# Nanobody substitutions against glutathione-dependent formaldehyde-activating GFA

The target is bacterial GFA, with the sequence: MRYVGSCLCGKVTFEVVGDFEHFYLCHCEHCRKDTGSAHAANLFSSSASLNWLSGESLVKVFDYKSSGHIKSFCTDCGSALPNIQMEGKLIVVPAGCLDVDVPLRPQGHIFCANRANWDDSLESVPGFDQLPE

The starting nanobody binder, numbered sequentially along its chain, is: EVQLVESGGGLVQPGRSLTLSCAASGFTVSNYIMTWYRQAPGKQRELVAFIWPTIIVYADSVKGRFTISRDNAKNSIYLQMNSLRPEDTALYYCAARLLSSGTPAEEGRYWGQGTQVTVSS

In silico complex, binder last:
């Protein structure tokens, strides 16, 4: 299957060709700092290929080597992009950078012991179609 | 303290089998990408296989011959090596790596001492 995606500014575009094996929502502290949010939402594949379609020179990889945390992002807009780990054998795709629907649902939340205090019981927070009045 | 201890290496004839073991202490193997690497004399270290969480990947050179497995109760991983060839001769290392961690810089990557596998005719 073919999944196309892009960074926020559109200068980096890519495709992932193959299938995703896992989809996890990770609440660890590094993922919260990386995203500025409650959790990262990552798709994982050991069999898919990642191809940059445009803007590859704008892709920067931050490797926090002592922790094992890796982040790829667009240097112009900062938005997250796929990264490759384990000597090319594992592709990690932030779900939010894909421009097409994904047939996989998150399998679970991981590292829940590291949740931010405000992440608790989010389903009870009021929803608005647009900004509240 | 974190430790990874490999065992099961030895001298074997081509076509025979060995099982390598890696016992971990100080962390839970199921939370980590657990990996076997090998390094032959004069060569760069190469990835042999990894497991995380249920993803299993092998180097092309060992596919169909080697099997990685994990026993969470024993906090250990294994490498079953069948149909051994002289080119499999190497020092085999167990390694552990998190994809993400919220703790001090040295966490997230650990290495064992290695166990020698020699395949000679």
């Amino acid at each position: 299957m073919r999944y196309v995606g892009s960074c926020l500014c559109g200068k980096v575009t890519f495709e992932v060709v193959g299938d995703f094996e896992h989809f996890y929502l990770c609440h660890c502290e590094h993922c919260r700092k990386d995203t500025g949010s409650a959790h990262a939402a990552n798709l994982f594949s050991s069999s898919a290929s990642l191809n940059w379609l445009s803007g590859e020179s704008l892709v920067k990889v931050f490797d926090y080597k002592s922790s094992g945390h890796i982040k790829s992002f667009c240097t112009d807009c900062g938005s997250a992009l796929p990264n490759i780990q384990m000597e090319g054998k594992l592709i990690v795709v932030p779900a939010g950078c894909l421009d097409v629907d994904v047939p996989l649902r998150p399998q679970g939340h991981i590292f829940c012991a590291n949740r931010a205090n405000w992440d608790d019981s989010l389903e009870s927070v009021p929803g608005f179609d647009q900004l509240p009045e | 303290e974190v430790q990874l201890v490999e065992s099961g290496g030895g001298l074997v004839q081509p076509g025979r089998s060995l099982t390598l073991s890696c016992a971990a202490s100080g962390f839970t193997v199921s939370n980590y990408i657990m990996t076997w690497y090998r390094q032959a004399p004069g060569k760069q270290r190469e990835l042999v296989a990894f497991i995380w969480p249920t993803i299993i990947v092998y180097a092309d050179s060992v596919k169909g011959r080697f099997t990685i497995s994990r026993d969470n109760a024993k906090n250990s991983i294994y490498l079953q090596m069948n149909s051994l060839r002289p080119e499999d001769t190497a020092l085999y290392y167990c390694a552990a790596r998190l994809l993400s961690s919220g703790t001090p810089a040295e966490e997230g990557r650990y290495w064992g001492q290695g166990t020698q596998v020699t395949v000679s005719s």

Every structure here, and every gain, loss or lack of change in binding, is a computational estimate rather than a measurement.

## Trial 1: G102I and T103R

Put simply, G102I with T103R is predicted to make this binder stick to the target far less tightly. In the binder's CDR3 loop, Gly102 grazes target Glu29 and His30, and Thr103 grazes His30. The new Ile102 rests against target Asn114, while Arg103 finds no lasting partner. Branched isoleucine may restrict a bend that glycine allows, but either substitution could be responsible. The starting sequence remains the working design.

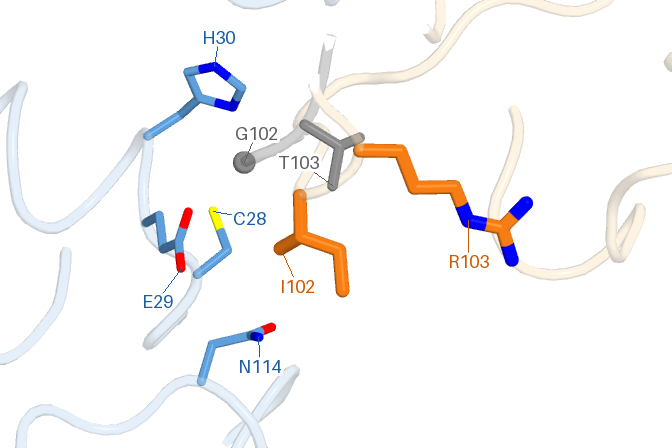
G102I and T103R, with old side chains in gray, new ones in orange, and target Cys28, Glu29, His30 and Asn114 in blue. The close-ups each come from a single predicted structure, whose polar contacts are dashed; the discussion ignores those that don't recur across predictions.

## Trial 2: R97Y and G108L

For the R97Y and G108L variant, predicted affinity falls relative to the working design. In CDR3, Arg97 hydrogen-bonds to target Gln85 and the Gly68 backbone, whereas Tyr97 simply leans on target Met86. Binder Gly108 skims target Ser66 and Ser67, while Leu108 presses against Ser67 and Gly68. Binder Ser100 gains contact with target Cys28, but binder Leu99 leaves target Phe44. The new packing may not repay the lost hydrogen bonds, and neither substitution is kept.

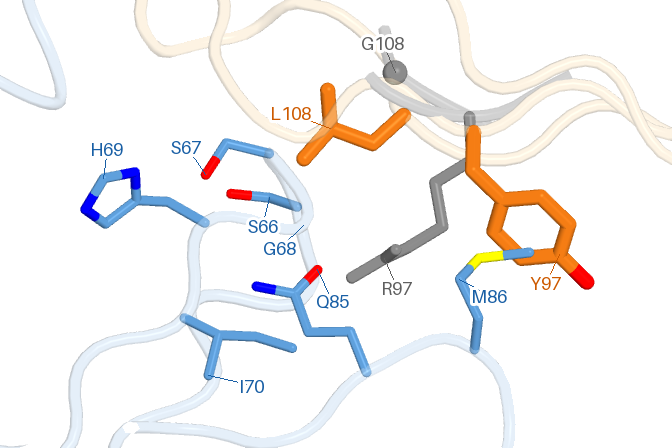
R97Y and G108L near target Ser66 to Ile70, Gln85 and Met86.

## Trial 3: P104L

The predicted effect of P104L on affinity is beneficial. Pro104 in CDR3 has no stable contact. Leu104 lies against Glu29, His30 and Lys33 on a target helix, and its backbone hydrogen-bonds to Glu29, which binder Thr103 now also touches. Leucine plausibly covers the carbon-rich parts of these polar side chains, while removing proline frees a backbone NH. P104L enters the working design.

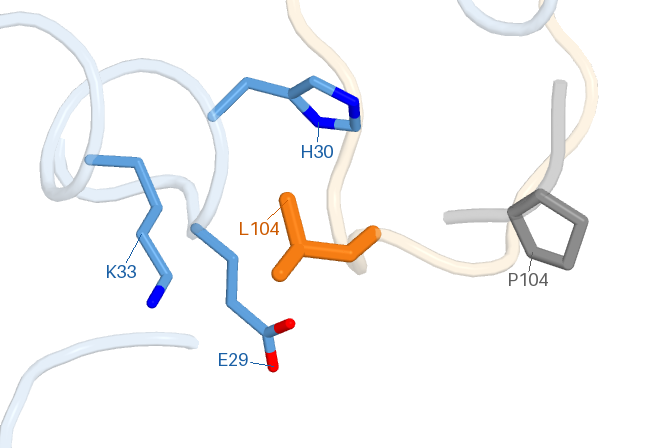
P104L beside target Glu29, His30 and Lys33, with the old binder superimposed on the new pose.

## Trial 4: P53L and R109H

Together, P53L and R109H are expected to make the binder hold on more tightly. In CDR2, Leu53 meets target His22 and Tyr24 as proline does, and binder Thr54 now also rests against His22. In CDR3, His109 gives up arginine's salt bridge to target Asp63 and contact with Gly68, but keeps the hydrogen bond to the target Lys65 backbone and settles against that residue. A closer fit may outweigh the lost charge pair, although the contributions cannot be separated. Both substitutions are carried forward.

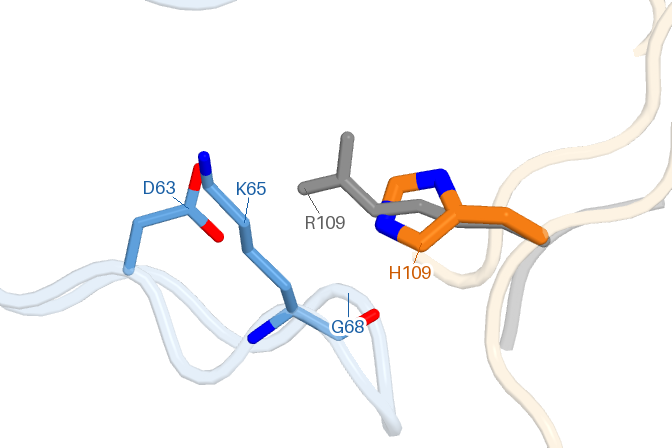
R109H with target Asp63, Lys65 and Gly68.

## Trial 5: F50S

For the F50S variant, computed affinity drops below that of the working design. Phe50 in CDR2 spans target Met86 and Lys89, while serine reaches only Met86. Binder Thr35 loses Met86 as binder Val57 gains it. Binder Arg45 adds a salt bridge to target Glu87, and binder Leu99 meets target Gln85, but these apparently cannot replace the ring's broad nonpolar surface. Phe50 stays.

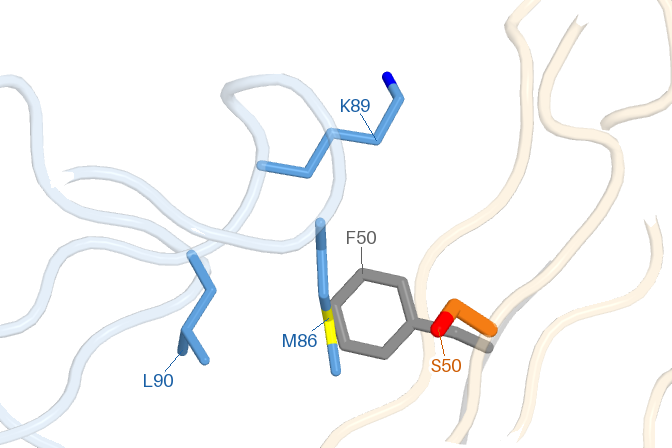
F50S beside target Met86, Lys89 and Leu90.

## Trial 6: F50I

The modelled effect of F50I on affinity is detrimental. Isoleucine touches target Met86 and Lys89 just as phenylalanine does, so the contacts alone do not explain the result. Taken with F50S, it suggests that the site prefers the size or flatness of an aromatic ring. The working design is unchanged.

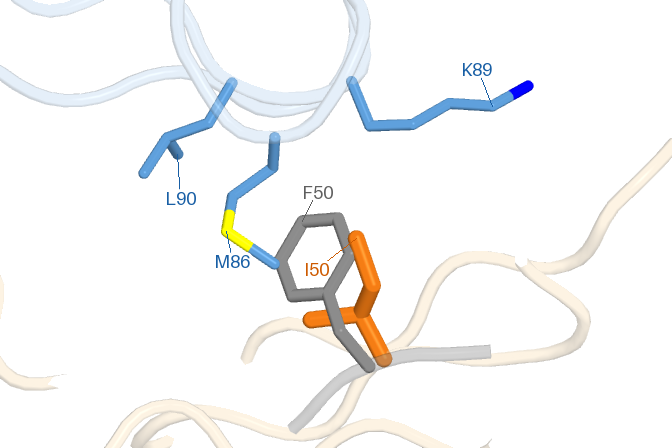
F50I beside target Met86, Lys89 and Leu90.

## Trial 7: L53Q and S100Y

In short, L53Q with S100Y is predicted to tighten binding. Ser100 in CDR3 only brushes target Cys26, Cys28, Cys31 and Phe111. Tyr100 nestles among target Cys26, Cys31, Phe44, Ile110 and Phe111 and hydrogen-bonds to Asn42. A ring tipped with a hydroxyl suits such a nonpolar site with a polar partner.

In CDR2, Gln53 preserves contact with target His22 and Tyr24 and adds a hydrogen bond to Tyr24. Binder Trp52 also reaches Tyr24, and the backbone of binder Thr54 bonds to His22. Either substitution may contribute, and both join the working design.

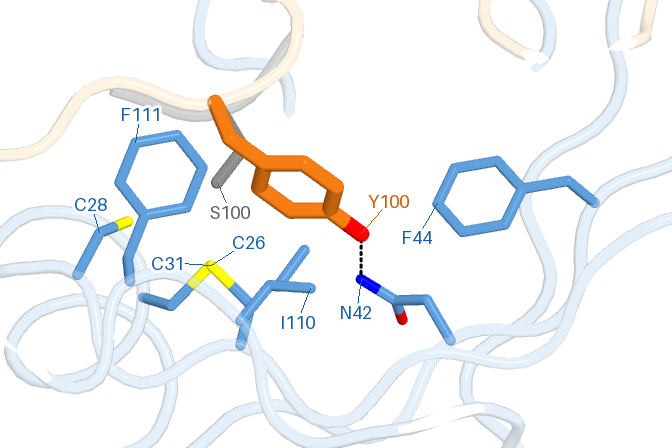
S100Y among target Cys26, Cys28, Cys31, Asn42, Phe44, Ile110 and Phe111.

## Trial 8: S101P

For the S101P variant, predicted affinity declines relative to the working design. Ser101 in CDR3 hydrogen-bonds to target His30. Proline bonds to His30 through its backbone instead, and touches both it and target Ser67. Losing the hydroxyl or stiffening the loop may cost more than this packing returns, so Ser101 remains.

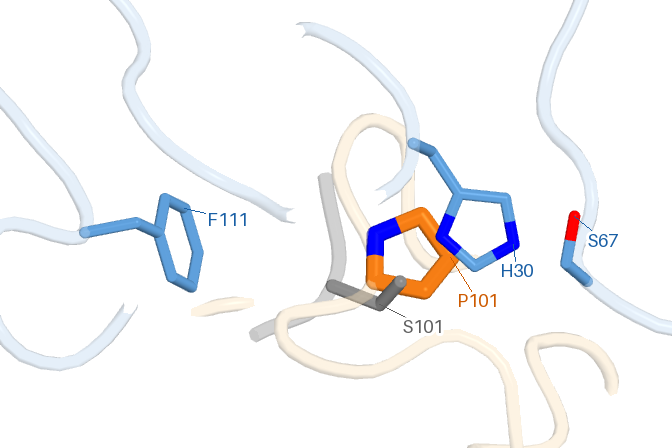
S101P near target His30, Ser67 and Phe111.

## Trial 9: I55F

The expected effect of I55F on affinity is unfavorable. Ile55 in CDR2 sits against Glu21 and His22 on a target strand. Phenylalanine keeps these partners and extends to target Phe44, Ser45, Ser46 and Leu90. However, binder Thr54 loses its backbone bond to His22, and framework Leu47 loses target Glu87. The larger ring may displace its neighbors, and it is not adopted.

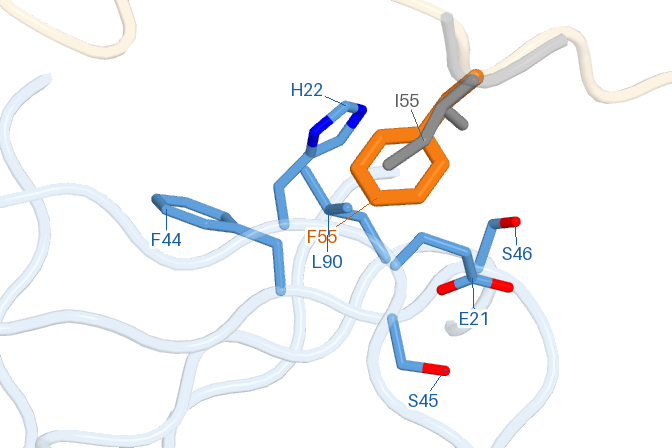
I55F with target Glu21, His22, Phe44 to Ser46, and Leu90.

## Trial 10: V57W and Y100L

Put simply, V57W with Y100L is predicted to loosen the binder's grip. In CDR2, Trp57 touches only target Lys89, as valine does. In CDR3, Leu100 retains target Cys26 and Phe44 but loses Cys31, Ile110, Phe111 and the hydrogen bond to Asn42. Although binder Leu99 gains target Gln85, poorer filling of the tyrosine site is a plausible cause. Neither substitution is kept.

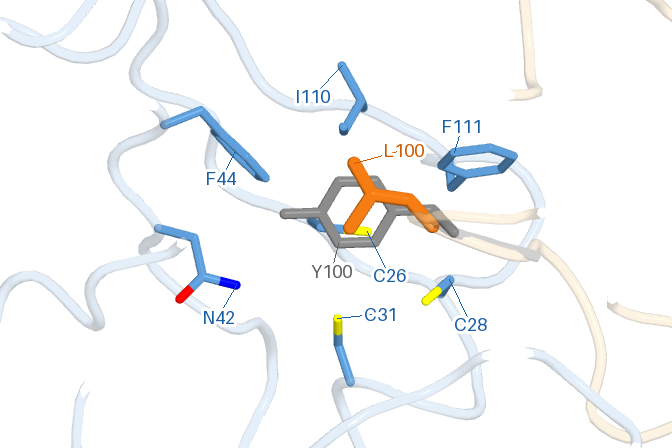
Y100L among target Cys26, Cys31, Asn42, Phe44, Ile110 and Phe111.

## Trial 11: G102L and G108Q

With G102L and G108Q, computed affinity falls. In the working design's CDR3, Gly102 and Gly108 form backbone-to-backbone hydrogen bonds with target Glu29 and Ser66, respectively. These give way to contacts of Leu102 with target Phe111 and Gln108 with target Ser67. Position 102 keeps its backbone bond to target Asn114, but binder His109 loses its bond to target Lys65. The glycines may let the loop approach more closely, and they stay.

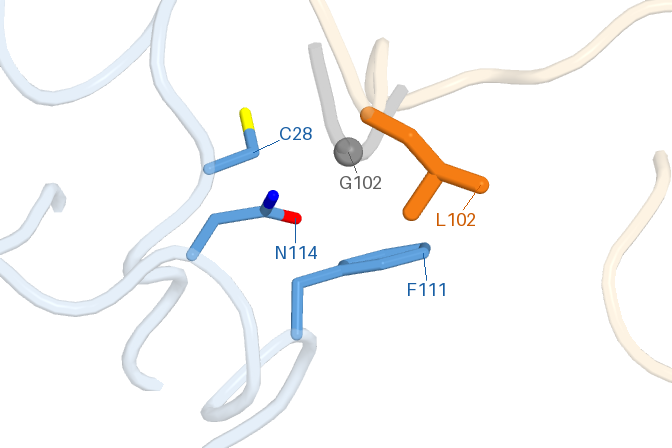
G102L near target Cys28, Phe111 and Asn114.

## Trial 12: F50M and W52M

The predicted effect of F50M with W52M is strongly detrimental. In CDR2, Met50 keeps target Met86 but loses Lys89, while Met52 keeps target Phe44 and trades Tyr24 for Leu90. The hydrogen bonds from binder Gln53 to Tyr24 and from the Thr54 backbone to target His22 vanish, as does framework Leu47's contact with target Glu87. Flexible methionines probably support this surface less well than rigid rings. The pair is dropped.

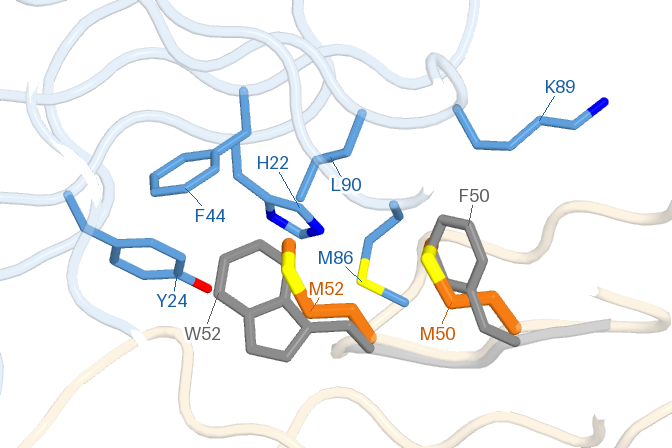
F50M and W52M with target His22, Tyr24, Phe44, Met86, Lys89 and Leu90.

## Trial 13: S101R and G108P

Together, S101R and G108P are expected to make the binder stick less tightly. In CDR3, Arg101 touches target His30 without serine's hydrogen bond, and Pro108 merely grazes target Ser66, losing glycine's backbone bond. Binder Thr103 also leaves target Glu29, and binder His109 no longer bonds to target Lys65. The loop's hydrogen bonding seems to suffer, and the working design stands.

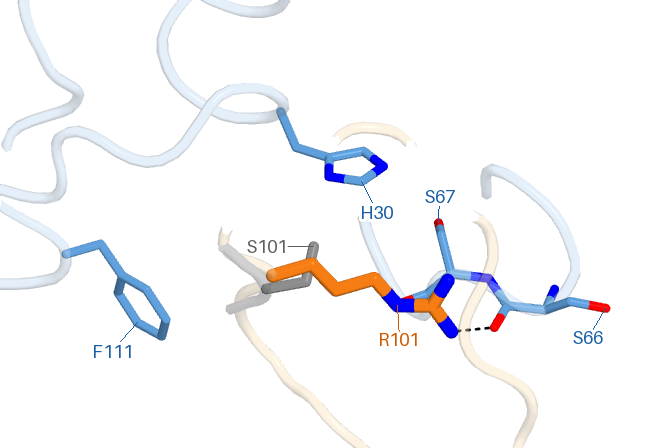
S101R near target His30, Ser66, Ser67 and Phe111.

## Trial 14: Q53D and G102Y

For the Q53D and G102Y variant, modelled affinity decreases. Asp53 in CDR2 hydrogen-bonds to target His22 and Tyr24 but lacks glutamine's packing against Tyr24. Tyr102 in CDR3 covers target Phe111, Ala113 and Asn114, keeping the backbone bond to Asn114 but not to Glu29. Binder Arg97 gains packing with target Gly68, while binder Thr54 loses its backbone bond to His22 and Thr103 its contact with Glu29. Added surface may not offset the disturbed backbone bonds. Neither substitution is retained.

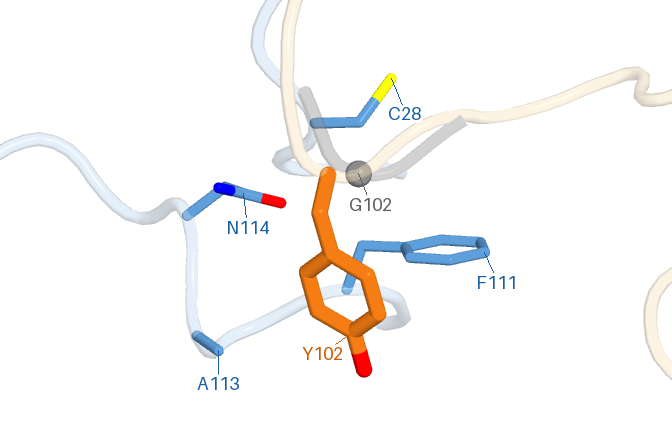
G102Y beside target Cys28, Phe111, Ala113 and Asn114.

## Trial 15: H109S

Essentially no effect on affinity is expected from H109S. His109 in CDR3 hydrogen-bonds to the target Lys65 backbone, whereas serine has no persistent contact. That bond therefore appears to contribute little on balance. The working design keeps His109.

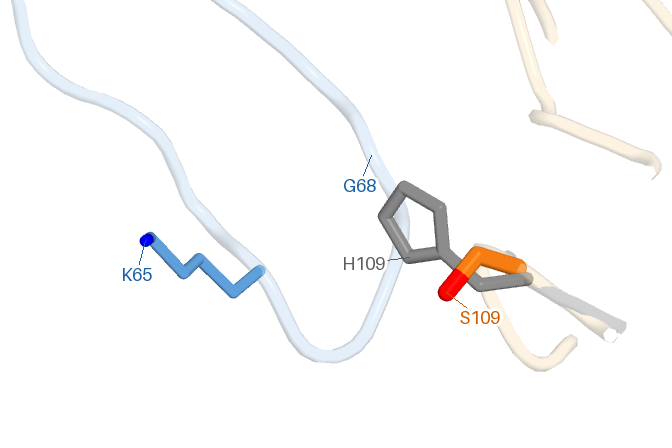
H109S near target Lys65 and Gly68.

## Trial 16: W52M and L104K

In short, W52M with L104K is predicted to weaken binding greatly. In CDR2, Met52 retains target Phe44 but loses Tyr24. In CDR3, Lys104 only skims target Glu29, giving up leucine's backbone bond and its packing along the helix. Binder Gly102 and Thr103 also lose their hold on Glu29. A positive charge may be unwelcome near target Lys33, though the missing tryptophan could matter as much. Both substitutions are set aside.

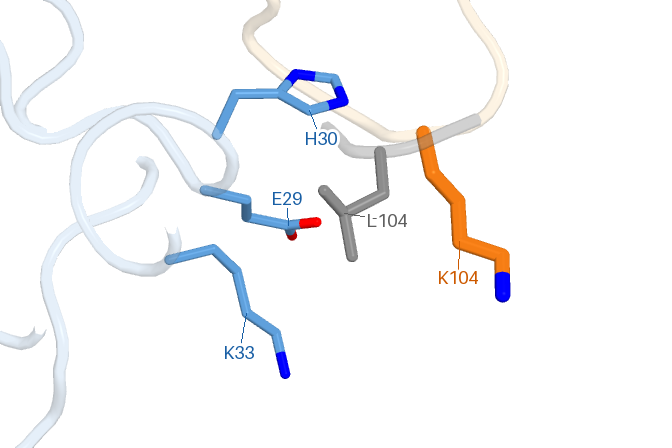
L104K beside target Glu29, His30 and Lys33.

## What this target wants from a binder

The best design carries P53Q, S100Y, P104L and R109H. It has a confidently modelled interface and is predicted to bind far better than the start.

Its sequence is: EVQLVESGGGLVQPGRSLTLSCAASGFTVSNYIMTWYRQAPGKQRELVAFIWQTIIVYADSVKGRFTISRDNAKNSIYLQMNSLRPEDTALYYCAARLLYSGTLAEEGHYWGQGTQVTVSS

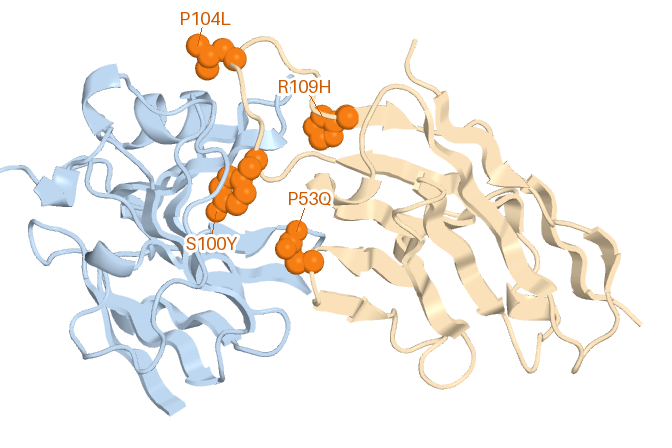
The final complex, with the target in pale blue, the binder in pale orange and side chains that differ from the start as orange spheres.

In CDR2, the predictions favor aromatic rings: Phe50 against target Met86 and Lys89, and Trp52 against target Tyr24 and Phe44. Beside them, Gln53 and Thr54 supply hydrogen bonds to target Tyr24 and His22, and isoleucine suits position 55 better than phenylalanine.

In CDR3, they favor Tyr100 in the nonpolar site by target Asn42, hydrophobic Leu104 on the target helix, hydrogen-bonding Arg97 and Ser101, and glycines at 102 and 108. Position 109 accepts histidine or serine. The preferences at binder positions 50, 55, 101 and 104 rest on single substitutions, while those at 52, 53, 97, 100, 102 and 108 come from pairs and are less certain.

The predictions argue against replacing the aromatic rings with smaller or more flexible side chains, placing proline at 101 or 104, and adding bulk that gains contact at the expense of backbone hydrogen bonds.